# A nanobody against archaeal SepF

The target is SepF, a cell division protein from Archaea. The site spans a helical face, the neighbouring strands and a loop at the C-terminal end of the sequence.

Target sequence: MQKESEKTIYLKAYPIKSYEEVKKVKDDVQAGNIVIIRFTPLVKKSLDELSKSVEELYKFVMSTGGDIARLGEDRIVITPPGIRIYREGGLKY

Starting nanobody: EVQLVESGGGLVQPGGSLTLSCAASGFYIILSDMAWYRQAPGKKRELVAAITLPGRTIYMDSVKGRFTISRDNAKNSVYLQMNSLRAEDTAVYYCARMQGDFTPTESWGQGTLVTVSS

Here is the predicted structure of the unmutated complex.
């Protein structure tokens, strides 16, 4: 009996409160999940940590072949390879 | 409420410089793609420069090497440094919040006029 490749893809949503939590985000996306993070607590803590976190997530996405985009006012969605965020008529990055 | 307020426009001679400022309120610019557009009389509004969410900058070809977009996250402000200005740079300049990945540009300032004239 040949088993199909089966993987439950989760959509995970949680806040991040510090730069150190970026590792959890990267681990979750590396596991094949879509992650939505809310940056509000981090913005209130440190804009430097926010900038560092965003830059690291961007580099992670570029290295893995996934995708990253803003969702609403204070959230970012990050996807693994093979899941793209659809863009209509906007800037090419 | 989202607001964008541009300032710094004025009259300048060819070869001169100006710095435009855009003060944002109601959102955090570090979580947004931000852009400068311009519109000359009788022409379509065109993208001049953008700064993406992680900080990468994008310029239209005609302004590369002369214009620099930047941001100050602590002041929640975006800037456009314009050097080596030319007559064809004459336009109303608009700051915009780009919703680039899910929606079109949704917020504009009222604009600031830049006139390049001898």

Nobody has measured binding here: structures and outcomes alike are computed predictions. Residues are numbered sequentially along each chain, without an antibody scheme.

Initially, the nanobody's CDR1 lies on the helical face, around SepF Phe39 and Leu50. CDR2 reaches SepF Tyr58, Ile76 and Tyr93, while CDR3 meets the strand carrying SepF Arg70 and the terminal loop.

## CDR1 and CDR2 across the site

The first step is L31H. Binder Leu31 rests against SepF Phe39 and Leu50 and makes a backbone hydrogen bond with Arg70. The variant ranks lower, so leucine stays. No reliable pose emerges, but a polar ring plausibly suits this greasy patch poorly.

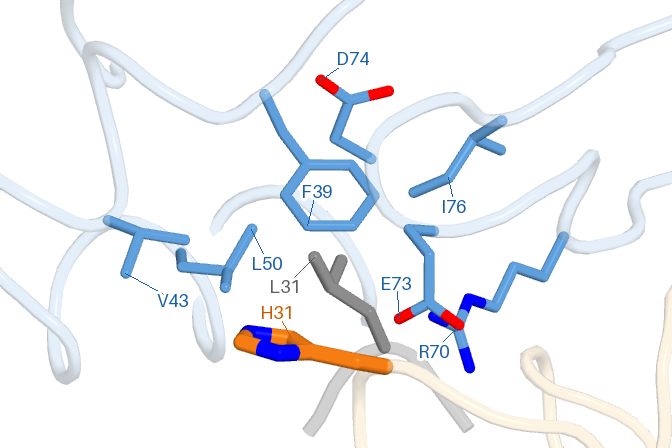
L31H, with the old side chain gray, the new one orange and SepF residues, including Phe39, Leu50 and Arg70, blue. These views use one predicted model apiece and draw its polar contacts as dashes; the text counts only contacts that most of the models share.

Next, L53M replaces a CDR2 leucine that touches SepF Arg70 and Ile76. Predicted affinity is about the same, and the mutation is not kept. Methionine retains both contacts and adds SepF Ala69 and Tyr58, with a backbone hydrogen bond to the latter, yet these bring no evident benefit.

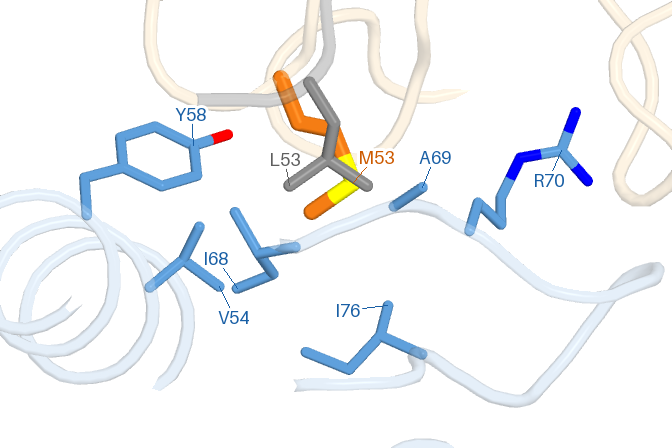
L53M near SepF Tyr58, Arg70 and Ile76, with the old binder laid onto the new pose.

L53F puts a ring in place of the same leucine, against SepF Arg70 and Ile76. The ranking hardly moves, and leucine remains. Phenylalanine adds SepF Val54 and Ala69, but the pose shifts. Binder Arg97 loses its salt bridge to SepF Glu73 and binder Met98 its backbone hydrogen bond to SepF Arg70, so gains and losses may cancel.

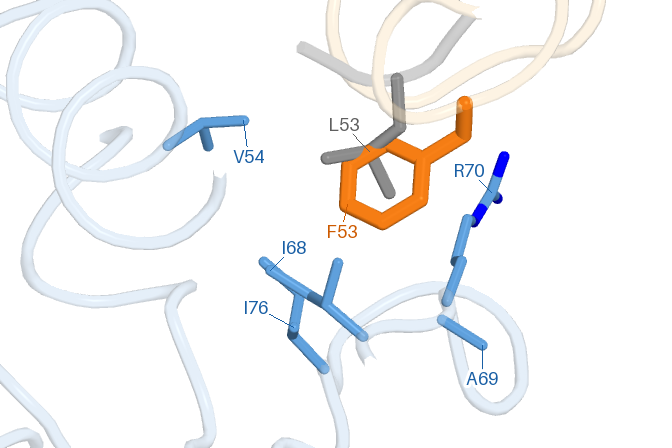
L53F among SepF Val54, Ala69, Arg70 and Ile76.

I58V shortens a binder isoleucine that leans on SepF Tyr93. It ranks level with the starting design and is set aside. Valine only grazes SepF Leu91, which suggests that the original contact contributes little here.

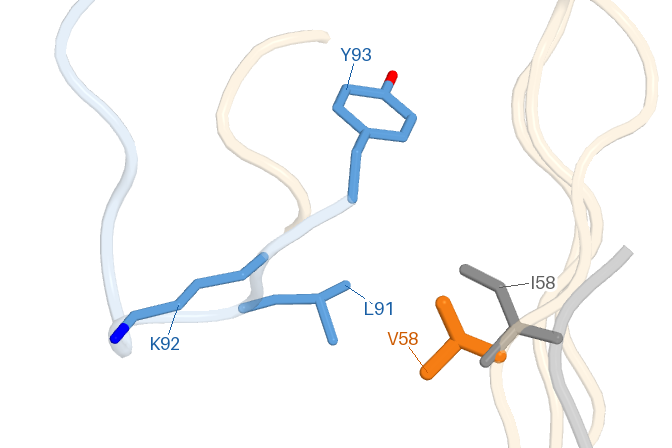
I58V beside SepF Leu91, Lys92 and Tyr93.

The next step combines P54R, R56L and R97W. Binder Pro54 sits on SepF Tyr58, binder Arg56 brushes SepF Tyr58 and Tyr93, and binder Arg97 pairs with SepF Glu73 near the like-charged Arg70. Predicted affinity is lower, and none is retained. The pose is too uncertain to read. Losing a rigid proline or a salt bridge could hurt, but the effects cannot be separated.

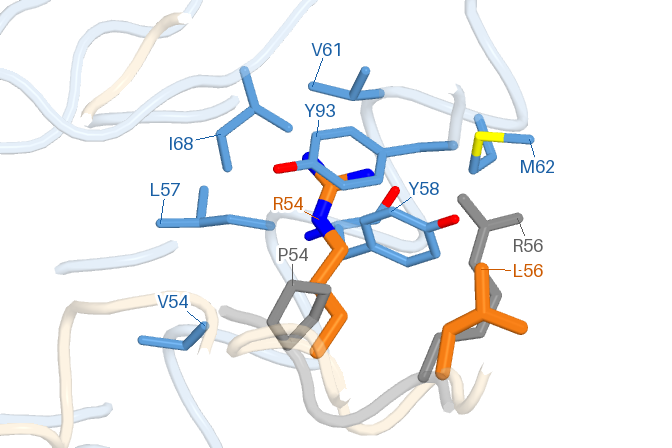
P54R and R56L laid onto the earlier pose, near SepF Tyr58, Met62 and Tyr93.

## CDR3 between strand and terminal loop

F102Q swaps a binder phenylalanine lying against SepF Leu71 and Ile85 for an amide. The ranking is essentially unchanged, so the starting design stands. Glutamine merely skims SepF Glu88, while the pose shifts and CDR1 picks up SepF Val54 and Tyr58, perhaps compensating for lost packing.

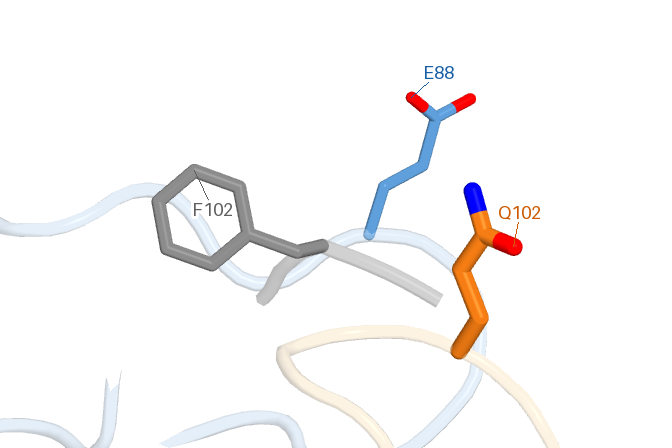
F102Q near SepF Glu88, with the old binder laid onto the new pose.

F102L offers SepF Leu71 and Ile85 a smaller hydrophobe in place of that ring. Predicted affinity holds steady, and the mutation is left behind. Leucine reaches both residues, so aromaticity seems unnecessary here.

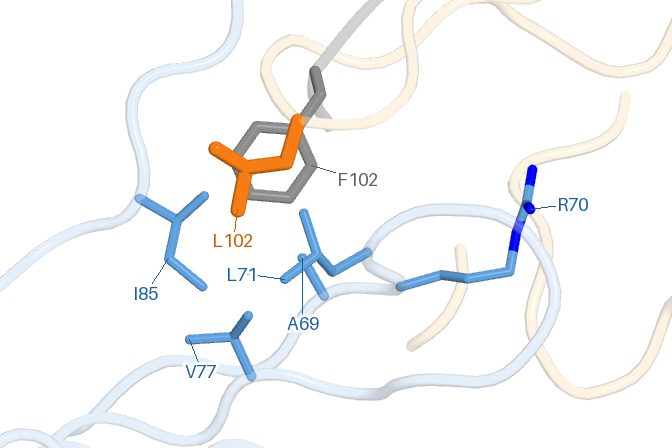
F102L beside SepF Leu71, Val77 and Ile85.

D101N neutralises a binder aspartate that rests against SepF Arg87. This ranks higher and becomes the best design so far. In a shifted pose, Asn101 forms a backbone-to-backbone hydrogen bond with SepF Glu88. Binder Asp33 gains a salt bridge to SepF Arg87, and binder Ile30 a backbone hydrogen bond to SepF Tyr58. The benefit probably comes from this wider reseating.

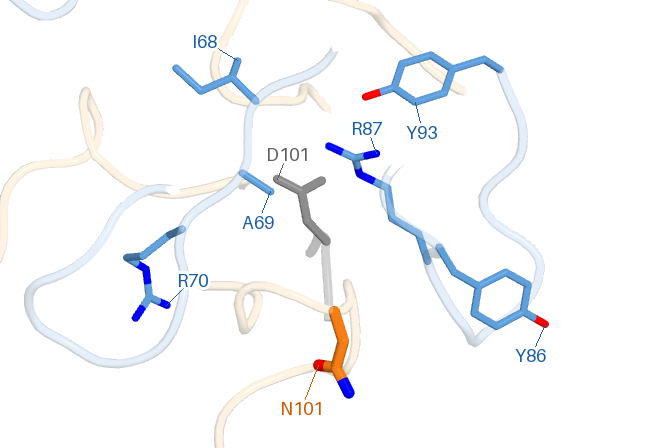
D101N with SepF Arg70, Tyr86, Arg87 and Tyr93.

## The helix-strand junction and terminal loop

L53M now goes into the Asn101 design, where binder Leu53 contacts SepF Tyr58, Ile68, Ala69 and Ile76. Predicted affinity is higher, and methionine is carried forward. It keeps those partners, adds SepF Arg70 and makes a backbone hydrogen bond with Tyr58. The same mutation was neutral earlier, so its flexible chain apparently pays off in the reseated pose.

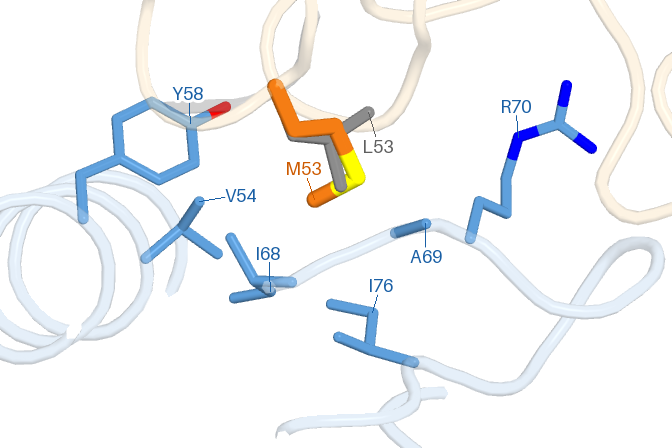
L53M among SepF Tyr58, Ile68, Ala69, Arg70 and Ile76.

F102G removes a binder ring that by now only brushes SepF Tyr86 and Glu88. The variant ranks higher and is kept. Glycine itself makes only glancing contacts, but the backbone bond between binder Asn101 and SepF Glu88 reappears. Shedding an underused side chain may let CDR3 settle against the terminal loop.

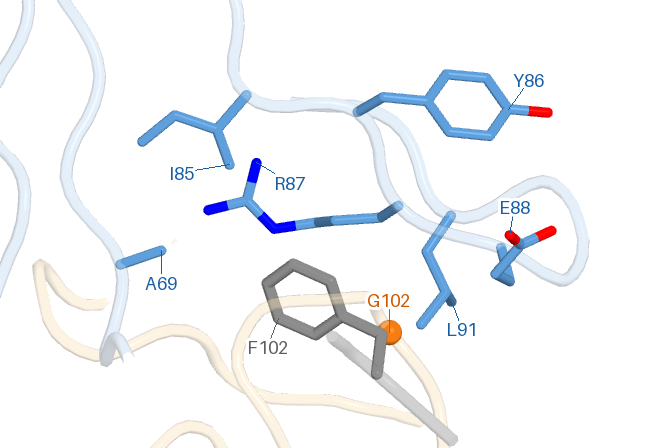
F102G near SepF Tyr86, Arg87, Glu88 and Leu91.

R56E reverses the charge of a binder arginine now lying along SepF Met62 and Tyr93. Predicted affinity is far lower, so arginine stays. Glutamate finds no stable partner, and binder Met53 loses SepF Ile68. The shorter side chain probably cannot reproduce the packing, and SepF Asp67 may repel it.

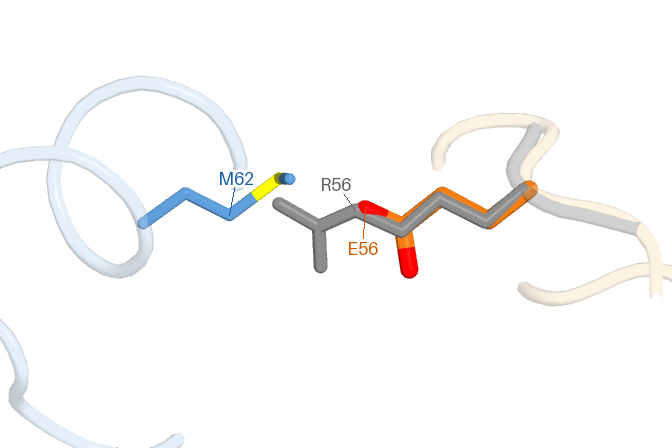
R56E near SepF Met62, with the old binder laid onto the new pose.

With T52L, leucine replaces a binder threonine that touches SepF Tyr93. It ranks higher, giving a new best design so far. Leucine spans SepF Arg87, Leu91 and Tyr93, and binder Ala50 and Met98 also close onto Leu91. Fuller packing of the terminal loop is the likely reason.

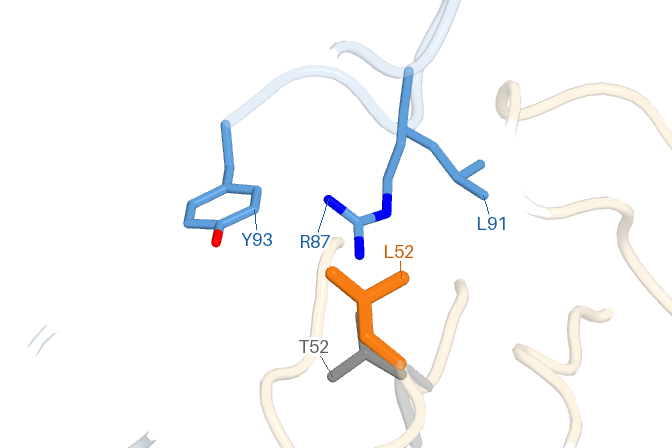
T52L beside SepF Arg87, Leu91 and Tyr93.

## The helical face and adjoining strands

L31Y enlarges the binder leucine seated on SepF Phe39 and Leu50 and hydrogen-bonded through the backbone to Arg70. Predicted affinity is lower, and leucine is retained. Tyrosine keeps the packing and extends to SepF Arg70 and Ile76, but loses that hydrogen bond, although binder Met98 gains one. Together with histidine, this suggests that the patch prefers an aliphatic side chain to a polar ring.

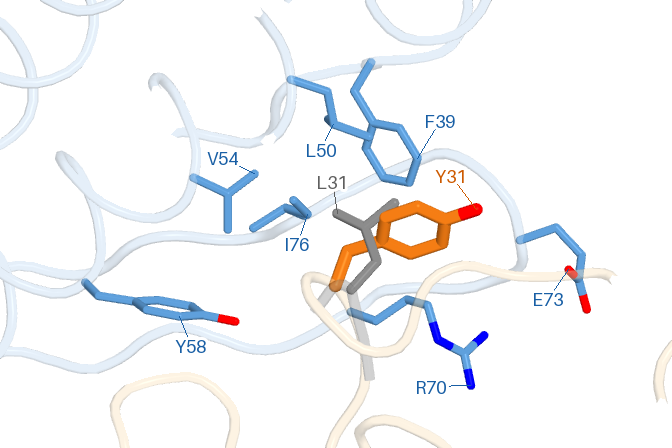
L31Y among SepF Phe39, Leu50, Arg70 and Ile76.

G102Y puts a ring where the binder's glycine lightly touches SepF Arg87, Glu88 and Leu91. The design ranks far lower, and glycine stays. Tyrosine scarcely reaches Glu88, while binder Leu47 and Ala50 lose SepF Gly90 and Leu91, respectively. In this pose, bulk seems to disturb the terminal loop's fit while offering little packing in return.

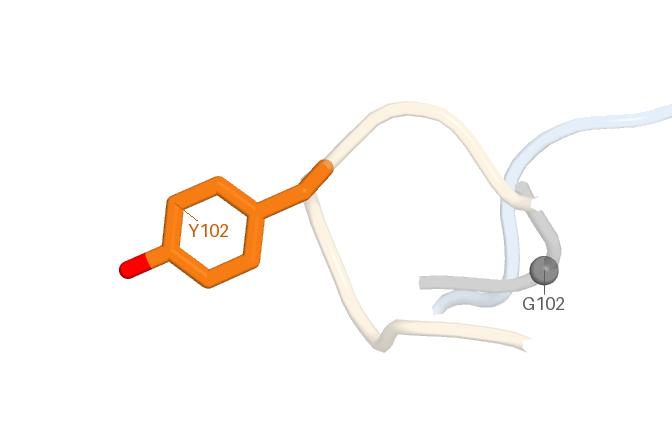
G102Y, with the old binder laid onto the new pose and no SepF residue close enough to draw.

A50V, L52D and G100M arrive in one step. Binder Ala50 touches SepF Leu91, and binder Leu52 covers SepF Arg87, Leu91 and Tyr93. Binder Gly100 just skirts SepF Ala69, Arg70 and Ile85 through Arg87. Predicted affinity is higher, and all three are kept.

Val50 still meets SepF Leu91, Asp52 retains only SepF Tyr93, and Met100 nestles against SepF Arg70, Leu71, Val77 and Ile85. Binder Arg56 gains a salt bridge to SepF Asp67, while binder Asp33 loses its bridge to SepF Arg87. Methionine filling the patch once occupied by binder Phe102 is an attractive explanation, but no variant isolates it.

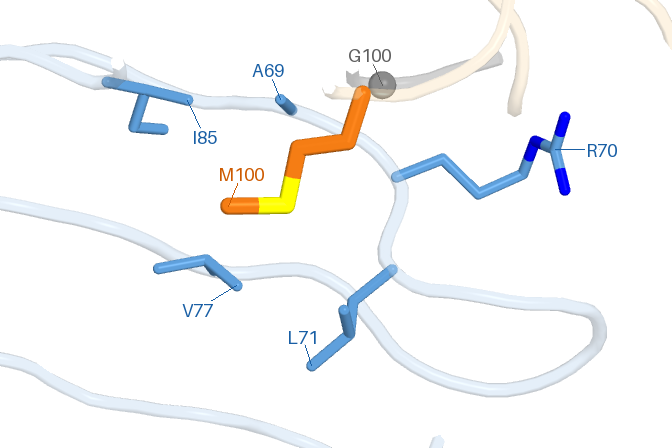
G100M among SepF Ala69, Arg70, Leu71, Val77 and Ile85.

P54M replaces the binder proline now resting on SepF Tyr58, Met62 and Ile68. It ranks far lower and is dropped. Methionine keeps those neighbours and adds SepF Val61, but binder Ile30 loses SepF Glu55 and binder Met53 loses SepF Arg70. These contacts hardly explain so large a fall; proline may be holding CDR2 in shape.

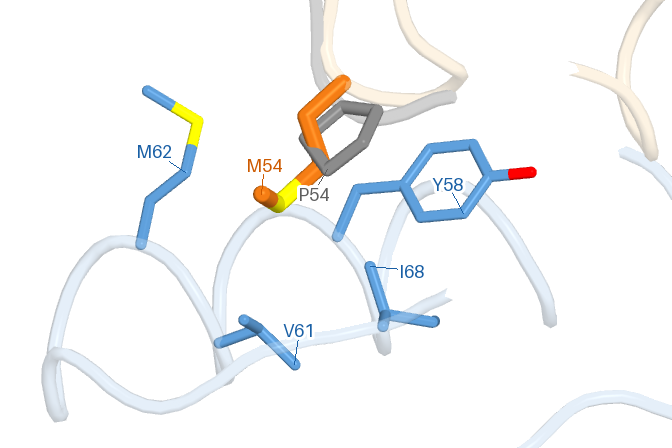
P54M beside SepF Tyr58, Val61, Met62 and Ile68.

## The whole interface

The best design overall carries A50V, T52D, L53M, G100M, D101N and F102G relative to the start. It ranks far higher than the starting nanobody, and its interface is predicted with confidence.

Final nanobody: EVQLVESGGGLVQPGGSLTLSCAASGFYIILSDMAWYRQAPGKKRELVAVIDMPGRTIYMDSVKGRFTISRDNAKNSVYLQMNSLRAEDTAVYYCARMQMNGTPTESWGQGTLVTVSS

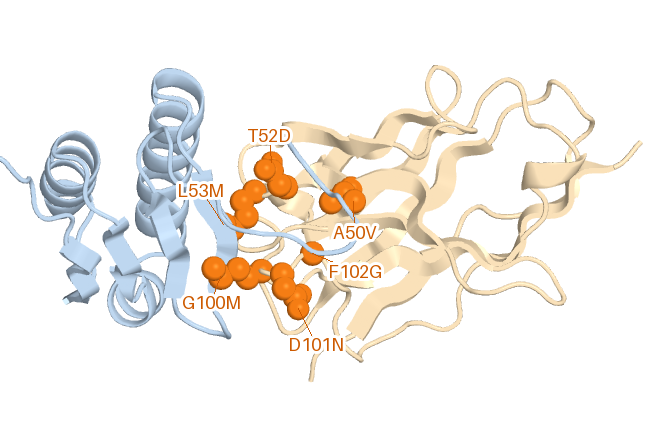
The final complex, with SepF pale blue, the nanobody pale orange and side chains that differ from the start as orange spheres.

On SepF's helical face, the predictions favor aliphatic side chains: binder Ile30 against SepF Ser51, Val54 and Glu55, and binder Leu31 against SepF Phe39 and Leu50. Where helix meets strand, they favor a flexible Met53 beside a rigid Pro54 in the binder, both covering SepF Tyr58 and Ile68. Binder Arg56 and Arg97 supply positive partners for SepF Asp67 and Glu73, though Arg97 is never varied alone.

In CDR3, the preferred arrangement places hydrophobic Met100 on SepF Leu71, Val77 and Ile85, followed by neutral Asn101, whose backbone pairs with SepF Glu88, and a small Gly102. Binder positions 50, 52 and 58 cover the terminal loop around SepF Leu91 and Tyr93. Leucine helps on its own at position 52, whereas Val50, Asp52 and Met100 are supported only as a group.

The predictions argue against polar rings at binder position 31, replacing the proline at 54, a negative charge at 56 and, once CDR3 has reseated, an aromatic side chain at 102. Extra contacts alone are a poor guide, since a side chain's value depends on the pose around it.